Our target was a Sel1 repeat protein from Kingella negevensis, or possibly a single domain of it. The site lay mostly on helices, with some loop residues, and it mixed hydrophobic side chains with charged and polar ones. No experiments entered this work: the structures and the effects on binding were all computational predictions.

Here was the target: MKMRAILLAGLMVSSTFTYADKQFTEAEVHEYRQMMQEVGEDWRADNSKAAFAKVKILAKKGFPEAQYILGTLYHDGEGTEANKAQATIWYRKAINQSTNPQIATLAREALTDLEQNRQ

And here was the starting minibinder, 92 residues long: DEFSEEEILEIMKEVLKEEGFSDLFKEVIEENKHALAELFRNPDVTERDLEMFFDFVLAIFYRYARKLGVKDTDGGEDELRRFFRAVFRRLA

A model of the two together, with the target as the first chain:
């Protein structure tokens, strides 16, 4: 598909945003990218509580990537006390984000595992 | 025109056979393979979608490194860019 080739070139050269007509403004997407990079750096620096705090901010803003991650942090007790009720809430929020089927797939798998006590 | 999930999973598997992908990176891809396949098989995916998912996967890579005690992660971003490029080249 020609669109995929165009997207590859754009992704690898620039972070310039184009119209994608999703639920987030350009400013919100810029904030997500900056904070998600900081979350990664927090984990590189073994700063689990700092990463948790930033993920929680992004999850409350409605980013499904962060909602899924927050669910897993509560599930695993990483940077916070383990809390299955909170994990369930955040997984369900990520699943209900119709604009991100990739994350919904991950969140459904995680919620199924949590409810079946497989972990 | 459209790829099945299984076709995408096979393409991803073939890309990972190339040299230069760490065991940590391969584990991160395996844990996220269905979400990645959903992303790669979607003909309507936007640059914004790709950039946001890329940053998500990279953060997960650093999280796994921390959990496993792997300290040398400087190549993780380059591994992820190379992986995305290699998959998309096979889809074009």
């Amino acid at each position: 598909m020609k669109m995929r080739a165009i997207l590859l070139a754009g992704l690898m050269v620039s972070s310039t945003f184009t119209y994608a007509d999703k639920q987030f403004t350009e400013a919100e997407v810029h904030e997500y990218r900056q904070m998600m990079q900081e979350v990664g750096e927090d984990w590189r620096a073994d700063n689990s509580k700092a990463a948790f705090a930033k993920v929680k901010i992004l999850a409350k803003k409605g980013f499904p990537e962060a909602q899924y991650i927050l669910g897993t942090l509560y599930h695993d007790g990483e940077g916070t006390e383990a809390n299955k009720a909170q994990a369930t809430i955040w997984y369900r929020k990520a699943i209900n984000q119709s604009t991100n089927p990739q994350i919904a797939t991950l969140a459904r798998e995680a919620l199924t595992d949590l409810e079946q006590n497989r972990q | 025109d459209e790829f099945s999930e299984e076709e995408i999973l096979e393409i991803m598997k073939e890309v990972l056979k190339e040299e230069g992908f760490s065991d940590l990176f391969k584990e991160v891809i395996e844990e996220n393979k269905h979400a990645l396949a959903e992303l790669f098989r979607n003909p309507d995916v936007t640059e914004r979608d790709l950039e946001m998912f890329f940053d998500f996967v990279l953060a997960i890579f650093y999280r796994y490194a921390r959990k496993l005690g792997v300290k040398d992660t400087d190549g993780g971003e380059d591994e992820l860019r190379r992986f995305f490029r290699a998959v998309f080249r096979r889809l074009a």

In the starting model, the binder's third helix ran along the site, with its Phe56 against target Tyr68 and Ile69 and its basic residues facing target Asp46, Asp76 and Glu78. The second helix lay beside target Gln102, and the fourth reached the target's N-terminal segment. A script made each mutant from the best design so far, which I'll call the template. Substitutions were always in the binder.

## Mutant 1

Pro43Trp, Asp49Glu, Leu50Phe and Lys67Tyr together were predicted to weaken binding greatly. In the third helix, Leu50 had rested against target Leu7 and Leu11, whereas phenylalanine found no lasting partner. Tyr67 hydrogen-bonded to target Glu78 but lacked the charge for lysine's salt bridges to Asp76 and Glu78. Glu49 reached target Tyr19, and Trp43 held nothing. The binder also shifted, losing second-helix contacts, so no single substitution could take the blame.

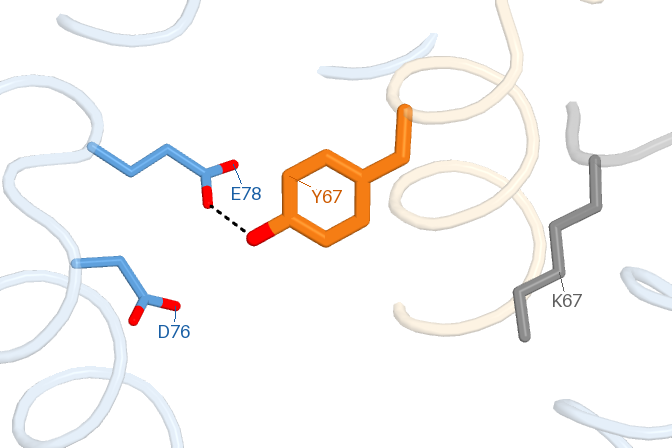
Lys67Tyr near target Asp76 and Glu78, with the old binder laid onto the new pose, the old side chain gray, the new one orange and target residues blue. Dashes in these pictures mark polar contacts in a single prediction; the discussion ignores those that don't recur across predictions.

## Mutant 2

With Ile8Ala alone, the design was predicted to bind much more weakly. Neither side chain at this first-helix position steadily touched the target, yet the pose moved, and second-helix contacts with target Pro101, Gln102 and Leu106 were lost. Isoleucine may have supported the binder's own fold.

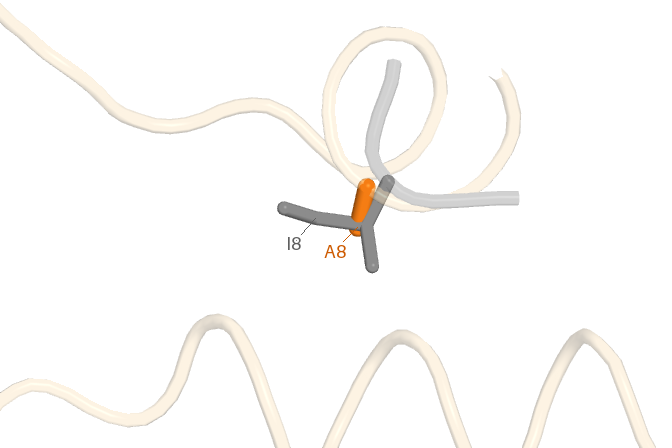
Ile8Ala, with the old binder laid onto the new pose and no target residue close enough to draw.

## Mutant 3

His34Asn, Glu38Val, Glu51Ala and Arg66Lys were predicted to strengthen binding. In the second helix, His34 had only grazed target Thr105 and Glu109, while the amide of Asn34 hydrogen-bonded to Glu109. Val38 kept glutamate's place against target Pro101 and Gln102, where a nonpolar side chain may have suited the proline ring better.

In the third helix, Ala51 gave up a salt bridge to target Arg33 but still lay against it, and also touched target Phe17. Lys66 retained arginine's contact with target Trp43 and salt bridge to Asp46, though in this model not its links to Ser48 and Glu78. We couldn't divide the credit, and all four substitutions entered the template.

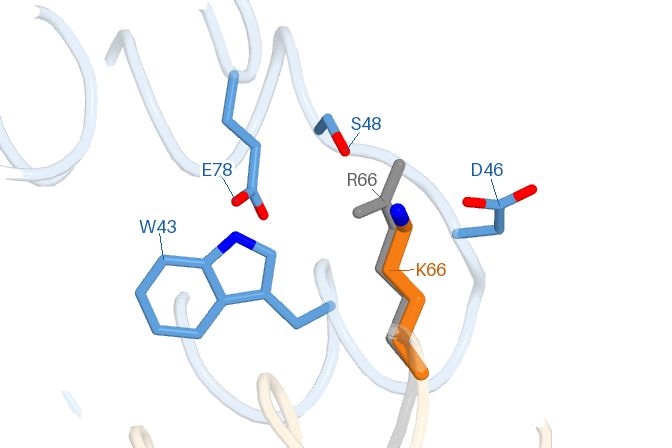
Arg66Lys beside target Trp43, Asp46, Ser48 and Glu78.

## Mutant 4

A mutant carrying Glu47Met, Lys66Ile, Lys67Arg and Arg81Tyr was predicted to bind more weakly. Met47 settled against target Leu7, Gly10 and Phe17, which glutamate had merely brushed, and Arg67 preserved lysine's salt bridges. But Ile66 could not pair by charge with target Asp46, and Tyr81 lost arginine's contact with target Met12. Which change mattered remained open, and the template stood.

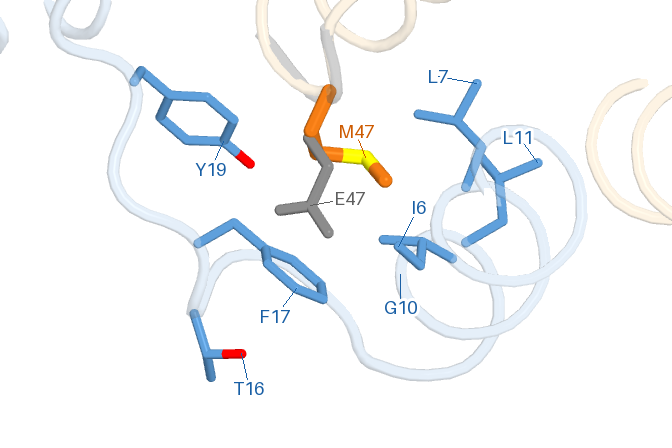
Glu47Met among target residues including Leu7, Gly10 and Phe17.

## Mutant 5

Thr46Leu was predicted to weaken binding. This loop threonine had only skimmed target Leu7, and leucine made no steady contact. So small a difference at the interface did not explain the result.

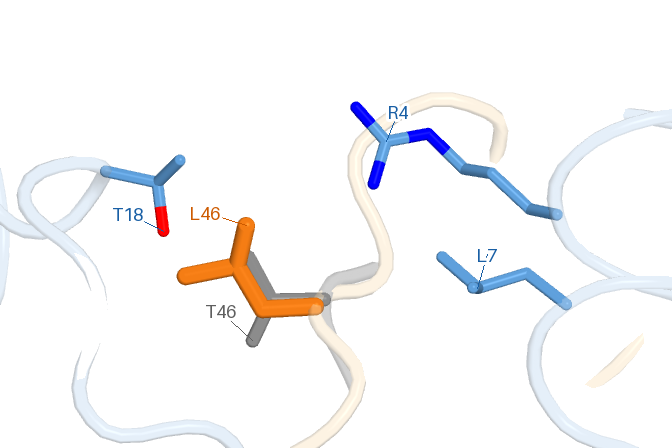
Thr46Leu with target Arg4, Leu7 and Thr18.

## Mutant 6

Phe88Arg left predicted binding about the same. The fourth-helix ring had leaned on target Arg4 and Leu8, and arginine held neither, which suggested that these contacts contributed little. Like any neutral change, it was not carried forward.

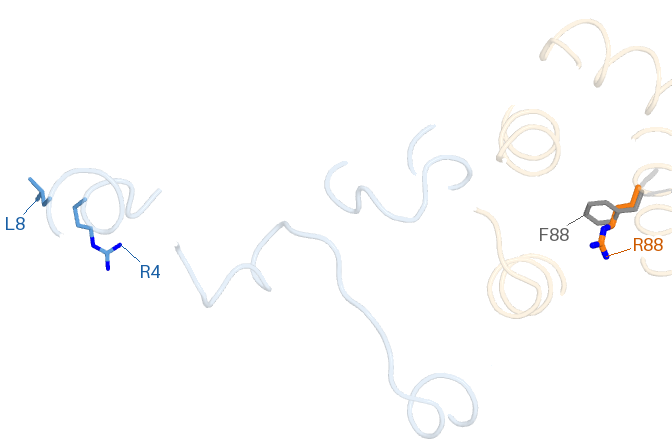
Phe88Arg with target Arg4 and Leu8.

## Mutant 7

Val45Ile made no appreciable difference to predicted binding. The loop valine had been marginally in touch with target Met3 and Leu7, and the slightly larger isoleucine had no persistent partner, so little seemed to be at stake.

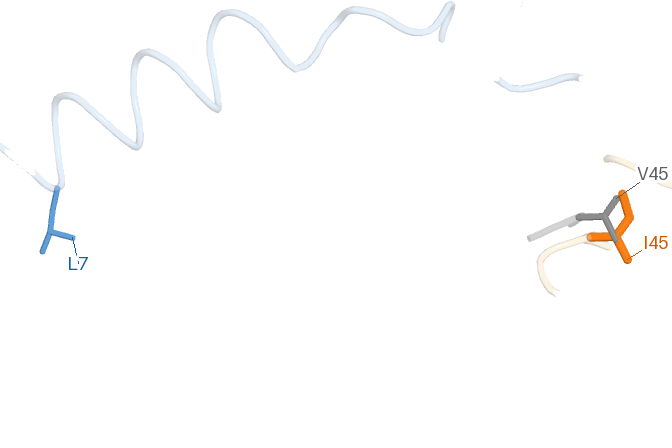
Val45Ile near target Leu7.

## Mutant 8

The Arg48Asn mutant was predicted to bind far more weakly. From early in the third helix, arginine had formed a salt bridge with target Asp21, hydrogen-bonded to the backbone of target Phe24, and lain against Phe17 and Val29. Asparagine kept only the Val29 contact, and the pose shifted. Because this substitution came alone, it was good evidence that arginine's reach and charged tip helped anchor the binder.

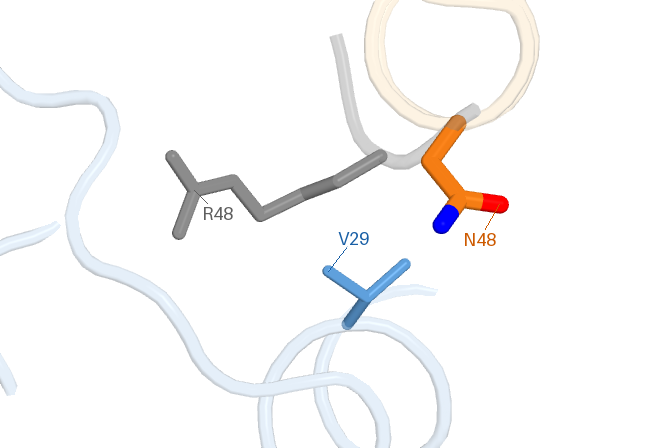
Arg48Asn near target Val29, with the old binder laid onto the new pose.

## Mutant 9

With Leu39Phe, the design was predicted to bind more tightly. Both side chains sat in the second helix against target Gln102, so no new partner accounted for the gain. Perhaps the flat ring covered the glutamine better, or steadied the binder's own packing. Phe39 joined the template.

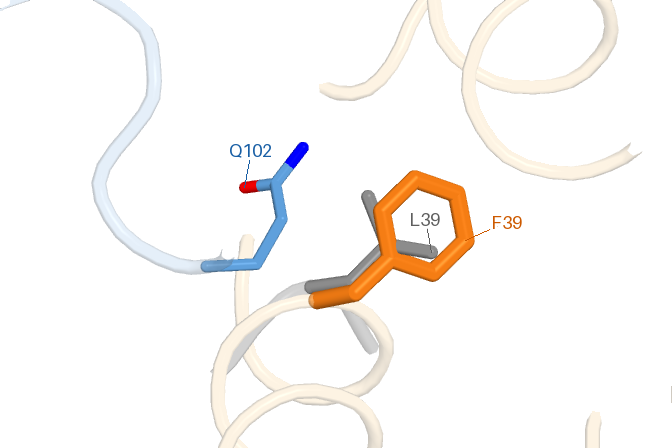
Leu39Phe beside target Gln102.

## Mutant 10

Asn32Val, Ala51Asp, Phe53His and Tyr62Asp were predicted to weaken binding severely. The mutant could not be placed reliably, leaving us only the old contacts: binder Asn32 on target Leu106, Ala51 on target Arg33, Phe53 on target Gln102, and Tyr62 on target Gly40 and Arg44. Losing hydrophobic surface may have hurt, as may putting aspartates, which form helices poorly, into the third helix.

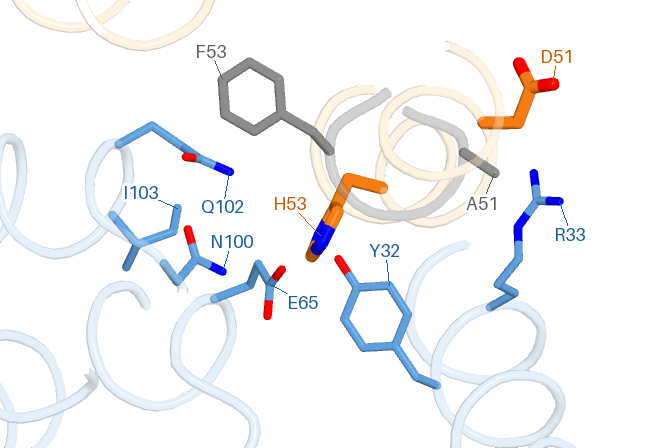
Phe53His and Ala51Asp, laid onto the template's pose, near target residues including Arg33, Gln102 and Ile103.

## Mutant 11

Predicted binding was essentially unchanged by Gly75Ser. Neither residue engaged the target from this fourth-helix position, and the binder apparently had room for a small polar side chain.

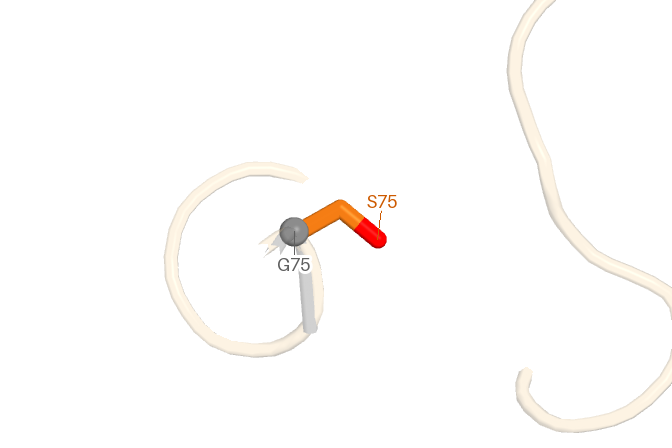
Gly75Ser, with no target residue close enough to draw.

## Mutant 12

The Leu9Ile mutant was predicted to bind about as tightly as the template. It exchanged similar hydrophobic side chains in the first helix, without steady target contact before or after.

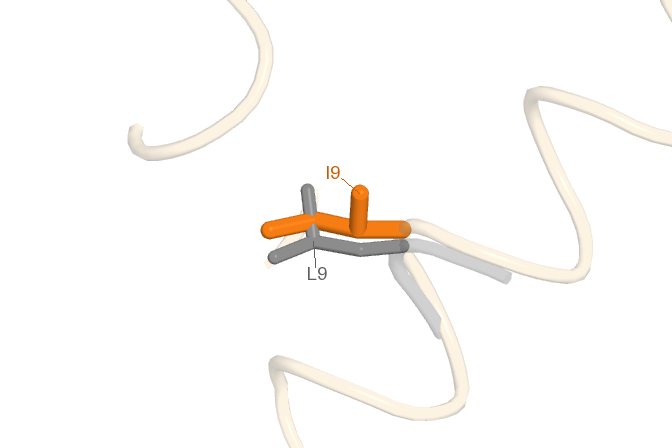
Leu9Ile, with no target residue within drawing range.

## Mutant 13

Met52Tyr, Asp55Trp, Lys66Thr and Lys67Tyr gave a design predicted to bind much more weakly. In the template, Met52 had nestled among target Val29, Tyr32 and Phe63, and Asp55 had paired with target Arg33. The lysines had made salt bridges to target Asp46, Glu78 and Asp76. Bulky rings may have crowded the third helix's binding face just as those charges disappeared, but no trustworthy pose emerged to check this.

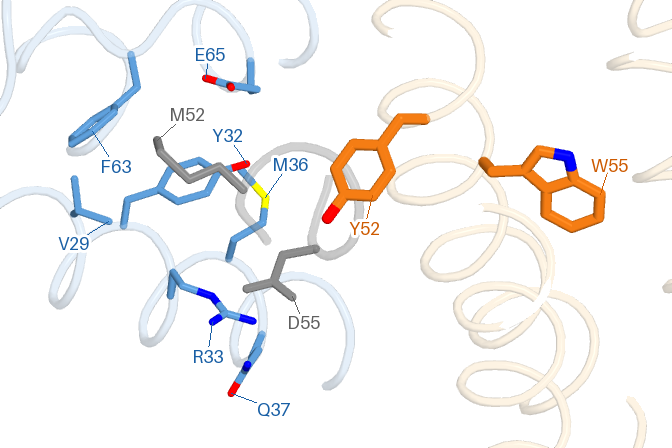
Met52Tyr and Asp55Trp, laid onto the template's pose, near target residues including Val29, Tyr32, Arg33 and Phe63.

## Mutant 14

Asp1Ser had no clear effect on predicted binding. It removed a negative charge at the binder's N-terminus, where neither side chain held on to the target.

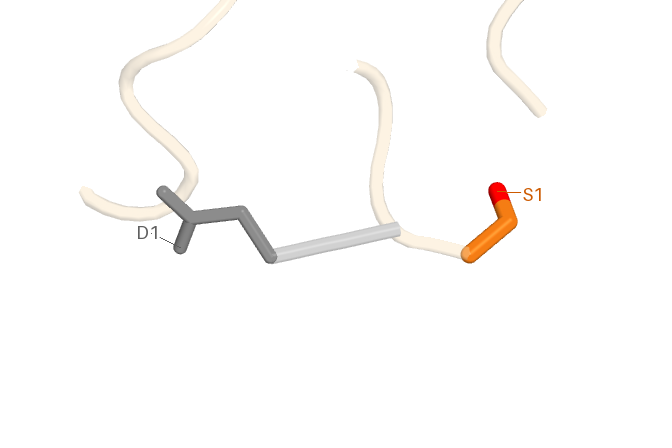
Asp1Ser, with the old binder laid onto the new pose and no target residue nearby.

## Mutant 15

With Arg41Ala, predicted binding stayed about level. In the starting design this second-helix residue had made a backbone hydrogen bond to target Arg4, but in the template it had no steady contact. Alanine had none either, so the long side chain appeared dispensable.

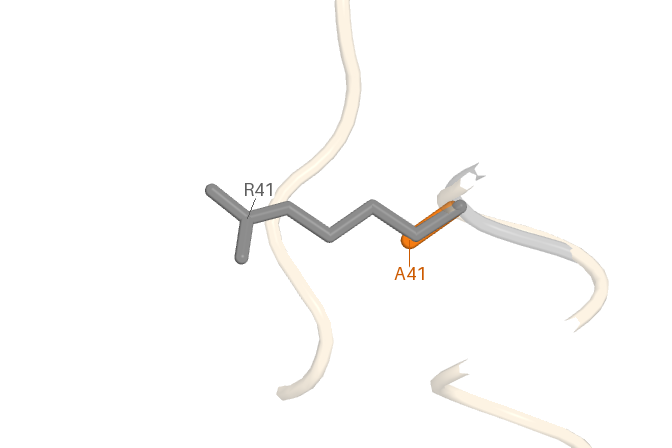
Arg41Ala, with no target residue close enough to show.

## Mutant 16

Val57Met was predicted neither to strengthen nor to weaken binding noticeably. Although it sat in the third helix, neither side chain steadily met the target. Elsewhere, binder Phe88 regained contact with target Leu8, without evident benefit.

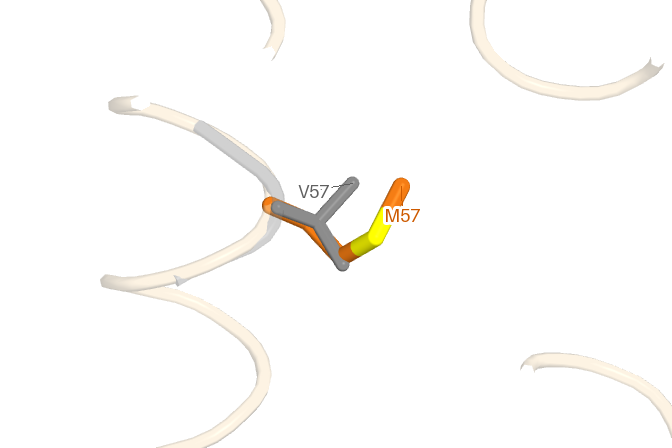
Val57Met, with the old binder laid onto the new pose and no target residue in range.

## Mutant 17

Glu6Arg, Lys17Glu, Lys66Leu and Leu91Val together left predicted binding much as it was. Only position 66 engaged the target. Leucine still lay against target Trp43 and Asp46, but lost lysine's salt bridges to Asp46 and Glu78 and its hydrogen bond to Ser48. Unless the other substitutions compensated, that charge was not essential, which also cautioned against blaming its loss for mutant 4.

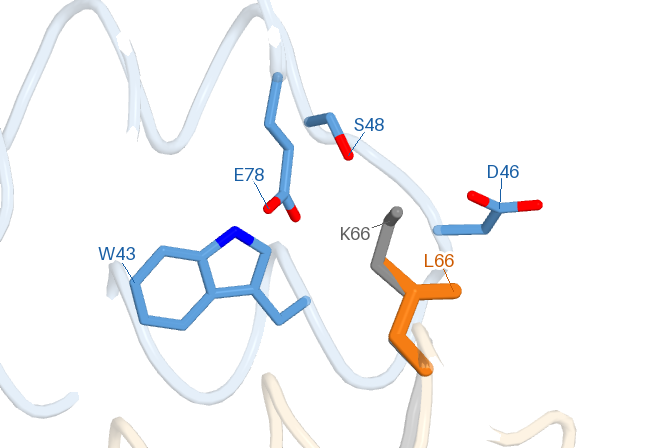
Lys66Leu with target Trp43, Asp46, Ser48 and Glu78, the old binder laid onto the new pose.

## Mutant 18

Ala35Ser, Phe56Ile, Tyr62Phe and Arg63Tyr were predicted to weaken binding sharply. Phe56 had fitted among target Glu65, Tyr68, Ile69, Ile103 and Leu106, a space that isoleucine might fill poorly. Arg63 had lain on target Trp43, hydrogen-bonded to Thr72, and made salt bridges to Asp76 and Glu78 that tyrosine could not supply. Ala35 had touched target Gln102 and Leu106, and Tyr62 target Gly40 and Arg44. With no dependable pose for the mutant, the cause stayed uncertain.

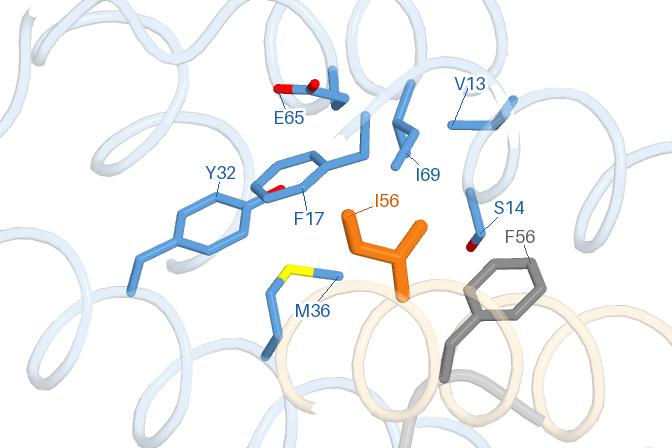
Phe56Ile with target residues including Tyr32, Met36, Glu65 and Ile69.

## Mutant 19

The combination of Val38Tyr, Ala51Ile, Arg63Met and Asp74Gln was predicted to weaken binding. Met63 stayed against target Trp43 and Thr72 but lost arginine's hydrogen bond and salt bridges, while Gln74, in a loop, lost aspartate's pairing with target Arg44. Tyr38 kept target Pro101 but not Gln102, and Ile51 still touched target Arg33. Elsewhere, binder Ala59 parted from target Met36. Lost charge pairing was a plausible cause, though it was never isolated.

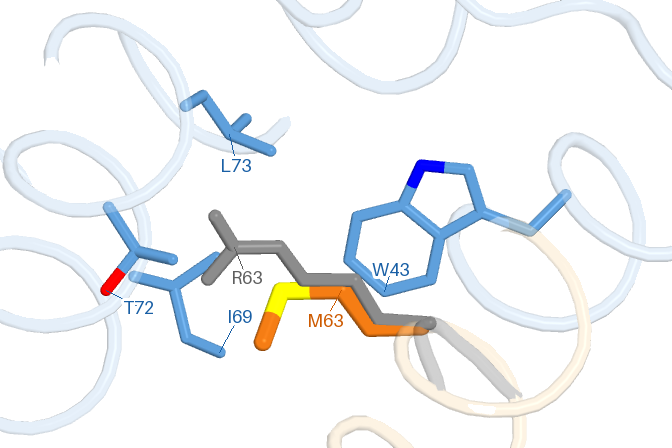
Arg63Met with target Trp43, Ile69, Thr72 and Leu73, the old binder laid onto the new pose.

## What the predictions favored

The best design was mutant 9, which carried His34Asn, Glu38Val, Leu39Phe, Glu51Ala and Arg66Lys and was predicted to bind more tightly than the start.

Its sequence was: DEFSEEEILEIMKEVLKEEGFSDLFKEVIEENKNALAVFFRNPDVTERDLAMFFDFVLAIFYRYAKKLGVKDTDGGEDELRRFFRAVFRRLA

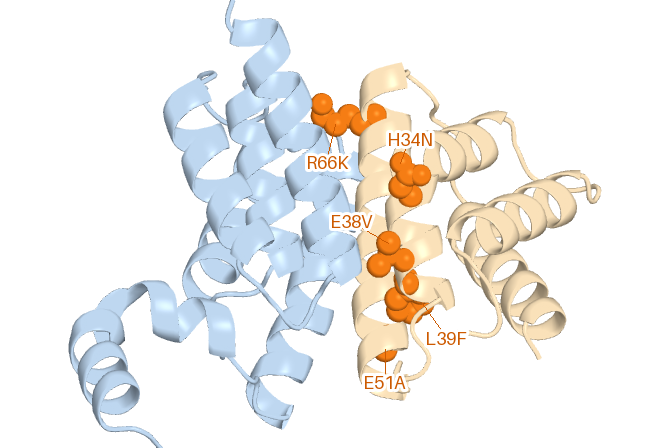
The whole final complex, with the target pale blue, the binder pale orange and side chains that differ from the start as orange spheres.

So what did this target want? The predictions favored a binder whose third helix carried most of the interface. The clearest single case was binder Arg48, long enough to reach the backbone of target Phe24. Grouped substitutions gave less direct support for a flexible hydrophobic Met52 by target Tyr32 and Phe63, and an aromatic Phe56 by target Tyr68 and Ile69. They likewise pointed to complementary charges: binder Arg63 and Lys67 toward the acidic patch of target Asp76 and Glu78, and binder Asp55 and Asp74 toward target Arg33 and Arg44.

On the second helix, the predictions preferred phenylalanine to leucine at position 39, against target Gln102. A hydrogen-bonding Asn34 and a compact Val38 were favored as part of a group. Back on the third helix, position 51 could do without its salt bridge, and position 66 appeared to tolerate leucine against target Trp43.

The predictions argued against shortening binder Arg48, and against stripping several charges or hydrophobic contacts from the third helix at once. Most substitutions away from the interface made little difference, but Ile8Ala and Thr46Leu were both disfavored, so even a residue with little or no target contact was not always free to change.